# Mutating a nanobody against an Iodobacter DUF2300 protein

The target, a DUF2300 domain-containing protein from an unclassified Iodobacter (possibly one domain of it): MSSYISMPSPRMRLHAWAQLPTLLLLISSALAREPVCLPRPDIQQKLATLAKGWHGRLSHEEGYAPPTAFTVCQLHSGLPYADHQLQRIYIRNLAGVNDEITLAHEYLHLAFSHHPRGRNETFIETMALSLVESP

The starting nanobody: EVQLVESGGGQVETGGSLRLSCQASGSGVDKPVMAWFRQRPGKEREFVATISPGGGSTTYGSSVKGRFTISRDNAKSTVYLQMNSLKPEDTAVYYCYAFVGRARSWGQGTQVTVSS

Co-folded model of the target and the binder:
């Protein structure tokens, strides 16, 4: 059973604490680096081809703005996600229909990133299912 | 976590009809995205139909459009697939699918066999 979460950026919910431990956590959090992107050009090329085919279907959807550039990155742990600020998609693999739905789902987070629909998991998953049917 | 139970599969002759049901249960079952997939012999699992949480939007695979109808009864947490004008190529295991709380759930499948 697959669980999957899309986040537009790494979670930077690091909070100040009242005492010395709070200050140390803030300093530690401020030194956190951007996630590493180990490029997956194989998946990137497949997605670029799929996105061309999806454009006709998506161009009629309110809020659609295809990303002009993005990178597909190897996910090492956790659930797949998209980072719209860095224009990245993190995915573990592309094997079978679950991964195809995931790839479409994360692409749609980028493609609708400037519209509230891009934060609506129900809309995104519904659209991803329709895209997997109509490559 | 959502549990899905399919029913209504069986054998039917070409041109016949069947109605599949899928009942969803479990915590957090609040208007999931529901869909049907199928796996034909020797083929990969493929999309059949999906229905929006409110039931107002449906999408169908090209090979079933016009013959199959997906519907839902949210009071019963149930999704249906009405399959009309069945063909031998519709023979498959049909899987119910649900998406809620960013999790995907799959049923165990129900066999549909369409004889010539």
């Amino acid at each position: 059973m697959s669980s999957y979460i899309s986040m537009p950026s790494p979670r930077m919910r690091l909070h100040a604490w009242a005492q010395l431990p709070t200050l140390l956590l803030l300093i530690s959090s401020a030194l956190a680096r951007e996630p590493v992107c180990l490029p997956r050009p194989d998946i990137q090329q497949k997605l670029a081809t799929l996105a061309k085919g999806w454009h006709g279907r998506l161009s009629h959807e309110e809020g659609y703005a295809p990303p002009t550039a993005f990178t597909v990155c190897q996910l090492h742990s956790g659930l797949p996600y998209a980072d719209h600020q860095l224009q990245r998609i993190y995915i573990r693999n592309l094997a079978g229909v679950n991964d195809e739905i995931t790839l479409a789902h994360e692409y749609l987070h980028l493609a609708f990133s400037h519209h509230p629909r891009g934060r609506n998991e129900t809309f995104i998953e519904t659209m991803a299912l329709s895209l997997v049917e109509s490559p | 976590e959502v549990q899905l139970v399919e029913s209504g599969g069986g054998q039917v002759e070409t041109g016949g009809s069947l109605r599949l049901s899928c009942q969803a249960s479990g915590s957090g079952v609040d208007k999931p995205v529901m869909a049907w997939f199928r796996q034909r012999p020797g083929k990969e699992r493929e999309f059949v139909a999906t229905i929006s949480p409110g039931g107002g939007s449906t999408t169908y695979g090209s090979s079933v459009k016009g013959r199959f109808t997906i519907s839902r009864d949210n009071a019963k947490s149930t999704v249906y697939l009405q399959m009309n004008s069945l063909k031998p190529e519709d023979t498959a295991v049909y899987y119910c699918y649900a998406f809620v709380g960013r999790a995907r759930s799959w049923g165990q499948g129900t066999q549909v066999t369409v004889s010539s």

The site is mostly helical, covering target N98, I101 and T102 and the stretch from E121 to E133. The nanobody's CDR3 meets target E121 and E125, while its framework phenylalanines F37 and F47 rest against target L129. Numbering is sequential along each chain, with no antibody scheme.

All structures and outcomes here come from prediction, not experiment. Each design is compared with its parent, the best design so far.

## R102->S + R104->M

Replacing both CDR3 arginines brings a large predicted loss, with no reliable binding pose. In the parent, binder R102 forms a salt bridge with target E121, while binder R104 pairs with target E125, hydrogen-bonds to target T102 and lies against target I101. Losing positive charge beside the glutamates is a plausible cause, but neither mutation can be singled out.

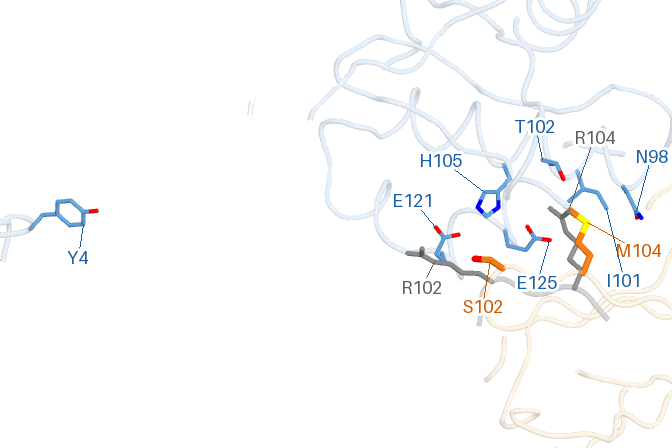
R102->S + R104->M near target I101, T102, E121 and E125, with old side chains gray, new ones orange and target residues blue. Throughout, dashed lines are the polar contacts of just the one model drawn; some don't hold up in repeat predictions, and the text doesn't count them.

## T50->Y

Tyrosine at this CDR2 position is a predicted loss. The threonine touches target L129, whereas the ring meets target T126 instead. Binder V33 also loses target T122, and binder T59 loses target S130, so the bulk may be pushing neighbours off the helix.

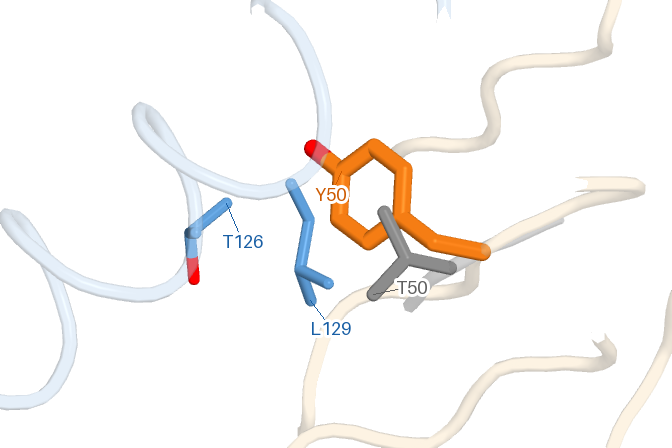
T50->Y beside target T126 and L129.

## T50->I + S105->E

This pair in CDR2 and CDR3 gives a predicted loss. Binder I50 keeps target L129 and adds T126, while binder position 105 makes no lasting contact as serine or glutamate. The contacts do not explain the decline.

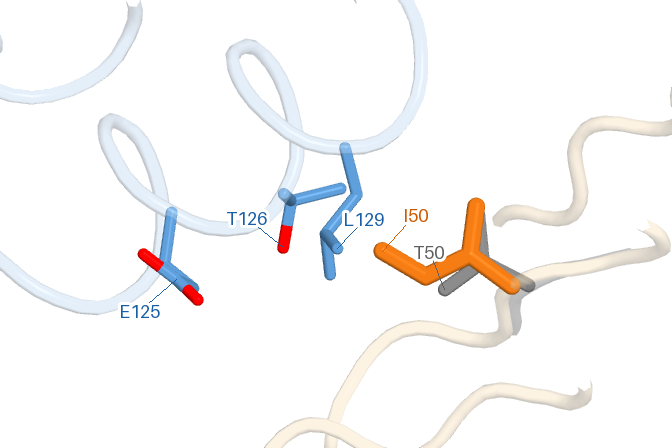
T50->I with target E125, T126 and L129.

## T50->I

Alone, the isoleucine also produces a predicted loss, so the previous result needs no contribution from S105->E. It again reaches target T126 and L129. Extra contact is evidently not enough, and threonine's smaller size or its hydroxyl may suit this spot better.

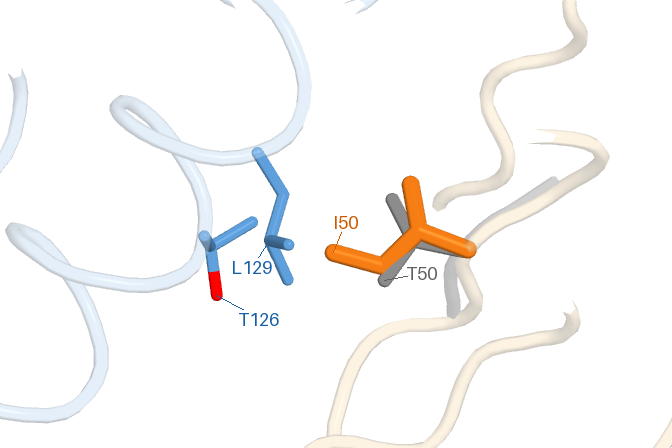
T50->I against target T126 and L129.

## Y97->N + S105->D

These CDR3 mutations leave the prediction essentially unchanged, and the parent stays. Binder Y97 hydrogen-bonds to target E125 and covers L129; the asparagine does neither, and binder D105 makes no persistent contact. Binder F99 loses target E121, but binder V33 picks up target E125 and binder R102 hydrogen-bonds to the backbone of target P80. These new contacts may offset the missing ring.

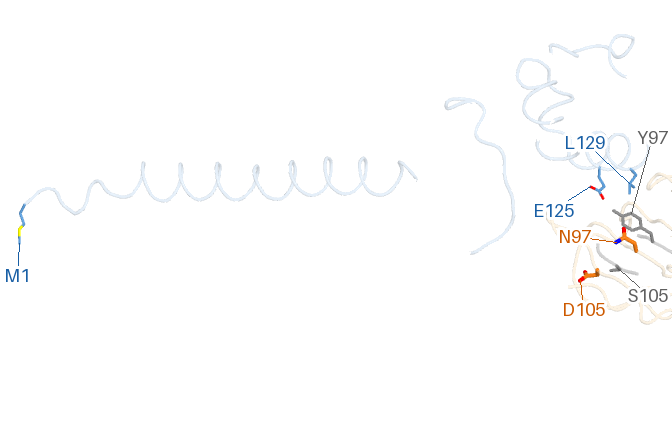
Y97->N + S105->D, shown with target M1, E125 and L129.

## Y97->I + R104->K

The predicted loss here is large, and no dependable pose emerges. Both original CDR3 side chains engage target E125. Lysine keeps the charge but lacks arginine's broad hydrogen-bonding group, which also reaches target T102. Since binder Y97 has just proved replaceable, suspicion falls on the lysine, although the pair cannot be separated.

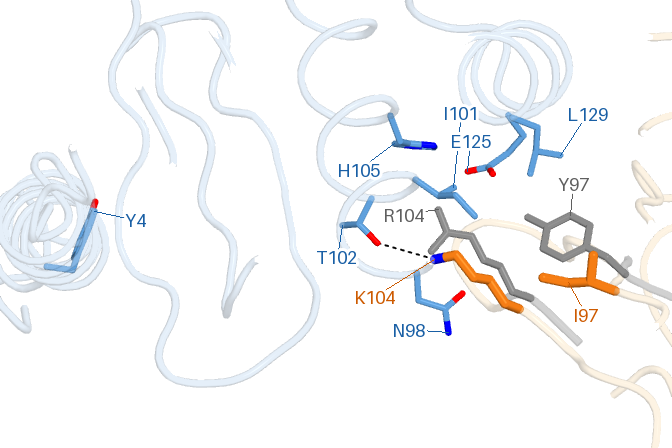
Y97->I + R104->K near target I101, T102, E125 and L129.

## S52->T + F99->Y

This design earns a predicted gain and becomes the parent. In CDR3, binder Y99 retains the phenylalanine's packing on target E121 and E125, adds target H105 and hydrogen-bonds to E121. A hydroxyl is a natural partner for that carboxylate. In CDR2, binder T52 grazes target T126, where serine had no regular contact. The tyrosine makes the more visible change, but the credit belongs to the pair.

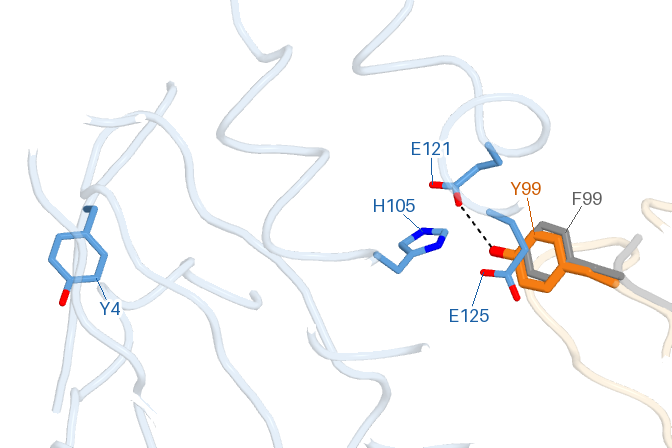
F99->Y among target H105, E121 and E125.

## A35->Y

Enlarging this CDR1 alanine causes a large predicted loss. Binder A35 only brushes target L129, and the tyrosine variant has no credible pose. There is probably too little room for a ring between the nanobody and the helix.

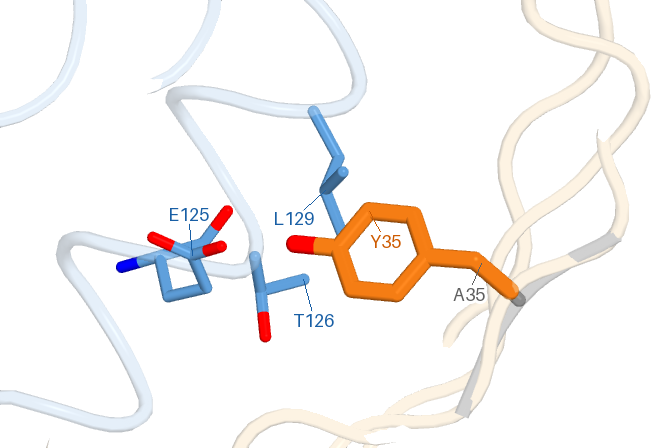
A35->Y laid onto the parent's pose, with target E125, T126 and L129.

## V33->D + Y99->T

A large predicted loss follows, without a trustworthy pose. In CDR1, binder V33 rests on target T122, and aspartate would bring negative charge near the target's glutamates. Threonine at binder position 99 removes the ring spanning target H105, E121 and E125. Either could be responsible.

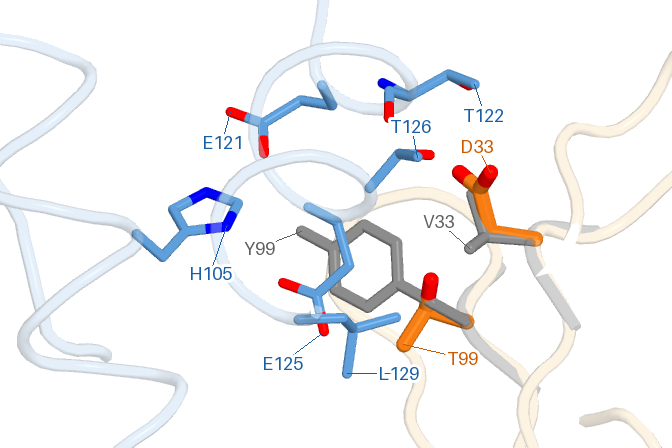
V33->D + Y99->T laid onto the parent's pose, near target H105, E121, T122 and E125.

## Y99->D

Aspartate at this CDR3 position is a large predicted loss, again leaving the pose uncertain. It gives up the tyrosine's packing and hydrogen bond and would put a carboxylate beside target E121 and E125. The common thread with the threonine design is the missing ring, and repulsion may add to the cost here.

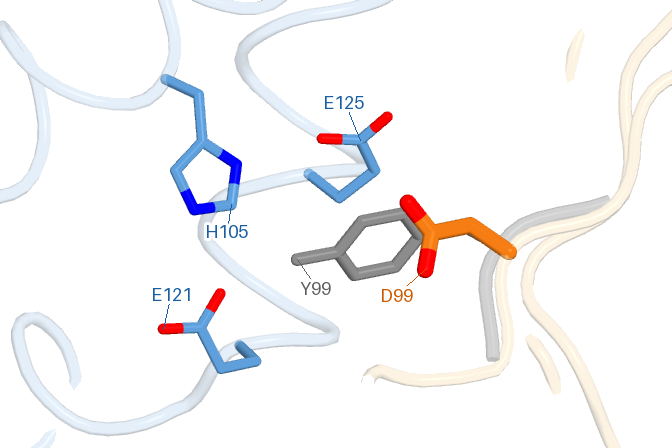
Y99->D laid onto the parent's pose, with target H105, E121 and E125.

## T50->Q + R104->H

Together these yield a large predicted loss and no convincing pose. In this parent, binder T50 only skims target T126 and L129, and glutamine would need more room. Histidine is shorter than arginine and mostly neutral, making it a poor replacement for the salt bridge to target E125. Their separate effects are unknown.

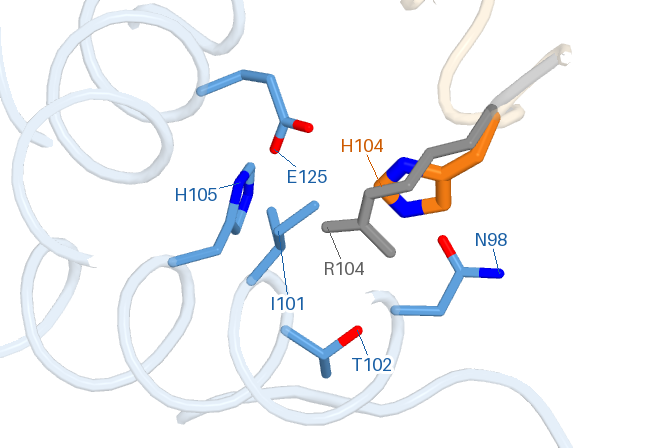
R104->H laid onto the parent's pose, near target I101, T102, H105 and E125.

## V33->S

Serine in this CDR1 position leads to a large predicted loss. It gains a hydrogen bond to target T126 but gives up valine's packing on T122. The position seems to need nonpolar bulk more than a polar bond, which would also fit the earlier aspartate design.

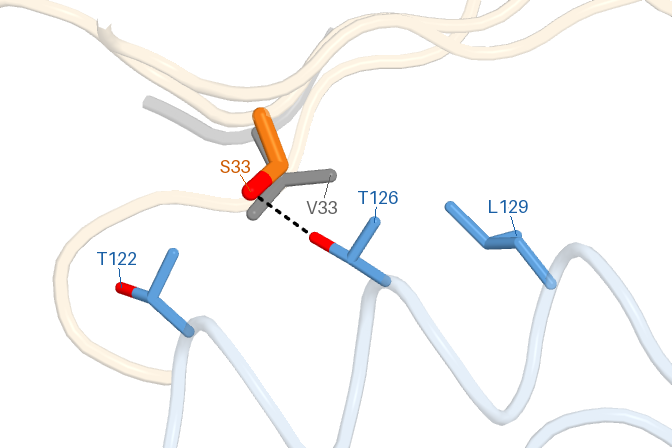
V33->S with target T122, T126 and L129.

## R102->M

Methionine makes no appreciable difference to the prediction and is not kept. In this parent, binder R102 lies against target E121 without the starting salt bridge, and methionine makes the same contact. The charge looks dispensable here, which points tentatively to R104->M as the problem in the first design.

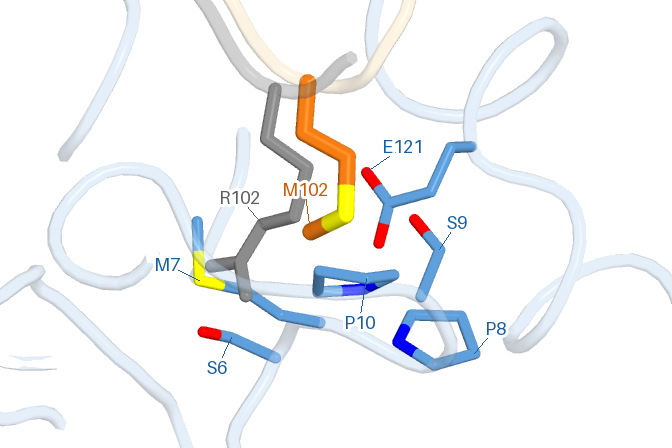
R102->M near target P8, P10 and E121, with the parent laid onto the new pose.

## Y97->M + R104->E

This CDR3 pair suffers a large predicted loss, with no well-defined pose. Methionine cannot reproduce binder Y97's hydrogen bond to target E125, and glutamate at binder position 104 would face that same carboxylate with like charge. Repulsion is a reasonable inference, though neither mutation is isolated.

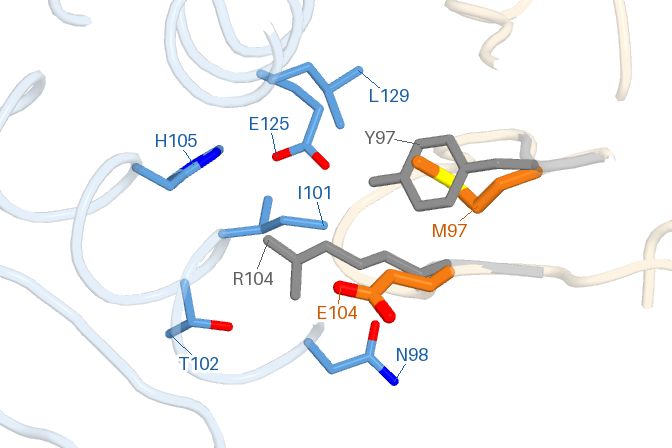
Y97->M + R104->E laid onto the parent's pose, near target T102, E125 and L129.

## T50->Y

On the current parent, this tyrosine is once more a predicted loss. It turns threonine's glancing contacts with target T126 and L129 into fuller packing, and binder V33 gains T126 too. The contacts offer no explanation, but the result agrees with the other enlargements of this position.

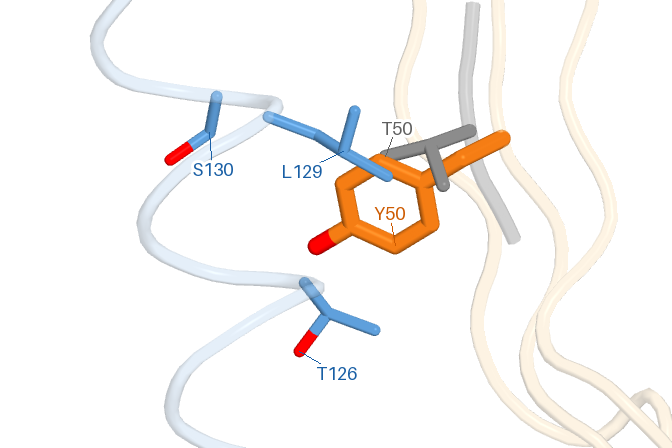
T50->Y beside target T126, L129 and S130.

## V33->I

Isoleucine delivers a large predicted gain and is carried forward. Binder I33 keeps valine's contact with target T122 and extends to E125 and T126. The extra carbon probably fills space between adjacent helical turns, consistent with the losses in the serine and aspartate designs.

The interface also shifts. Binder F37 gains target V132, and binder E46 meets target E133 and hydrogen-bonds to the backbone of S134. Meanwhile, binder F47, P53 and Y99 lose target E133, T122 and H105, respectively.

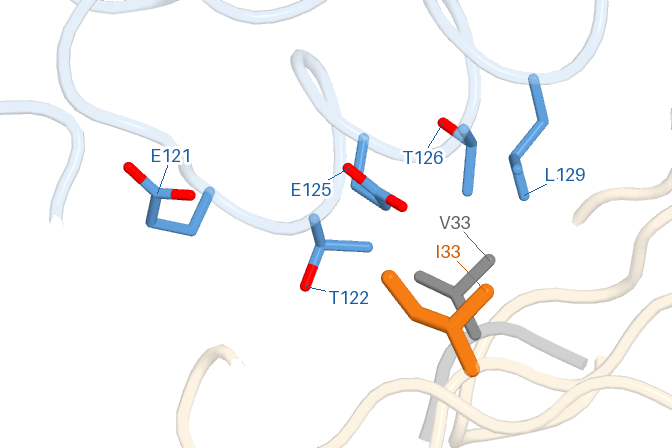
V33->I against target T122, E125 and T126.

## R102->L

With leucine, the prediction holds about level, so the parent stays. Binder R102 now hardly reaches target E121, and the leucine only grazes E121 and target L79, as expected for a peripheral position. Binder E46 gains packing on target S134, while binder Y99 loses its hydrogen bond to E121, suggesting that bond is not essential.

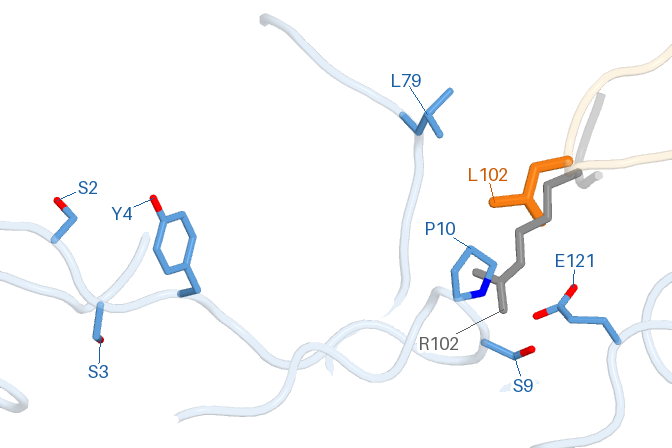
R102->L near target P10, L79 and E121.

## G101->S

This CDR3 mutation is predicted to be neutral and is not retained. Binder position 101 makes no sustained target contact with either residue, and the loop apparently accommodates a small side chain.

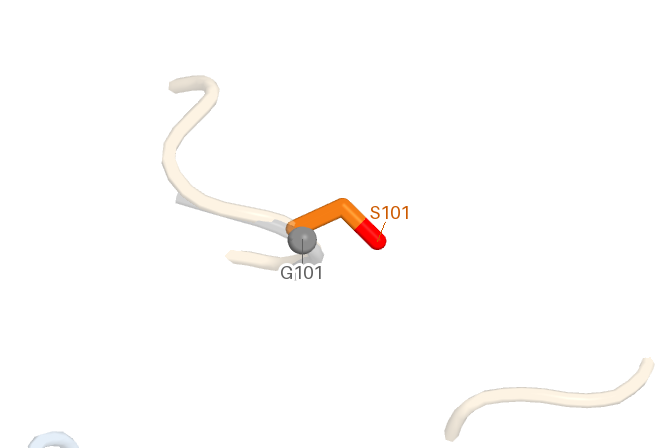
G101->S, with no target residue close enough to draw.

## The resulting nanobody

The best design carries V33->I + S52->T + F99->Y, a large predicted gain over the start, and its interface is modelled with confidence.

Its sequence: EVQLVESGGGQVETGGSLRLSCQASGSGVDKPIMAWFRQRPGKEREFVATITPGGGSTTYGSSVKGRFTISRDNAKSTVYLQMNSLKPEDTAVYYCYAYVGRARSWGQGTQVTVSS

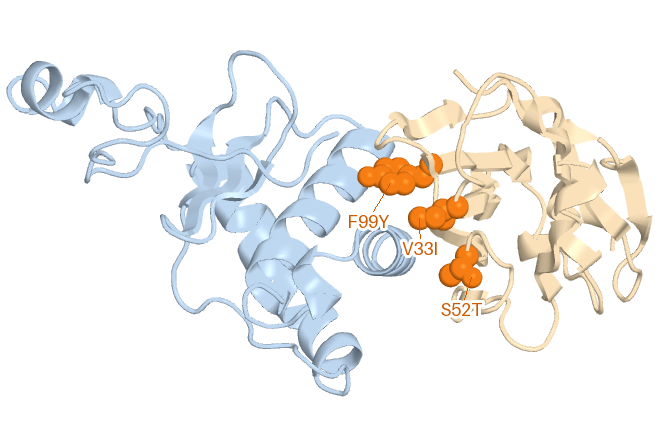
The final complex, with the target pale blue, the binder pale orange and the mutated side chains as orange spheres.

## What this target wants

The predictions favor nonpolar packing along the target helix, with polar partners for its glutamates. Binder position 33 does best with isoleucine, covering target T122, E125 and T126. Position 99 favors an aromatic ring beside target E121 and E125, with tyrosine arriving together with binder T52, which finally rests on target T122. Binder R104 links target I101, T102 and E125 and is best kept: every design replacing it has a large predicted loss, though always alongside another mutation.

The framework supplies much of the remaining interface, untested by mutation. Binder F37 and F47 cover target L129, binder W106 lies on target V97, N98 and I101, and binder E46 meets target E133 and S134. Binder Y97 hydrogen-bonds to target E125 but is replaceable in one paired design, while binder positions 101 and 102 show some tolerance.

The predictions argue against enlarging binder A35 or T50, putting small polar residues at 33, and placing acidic side chains opposite target E121 and E125. Added contacts alone do not guarantee a predicted gain, as binder position 50 shows.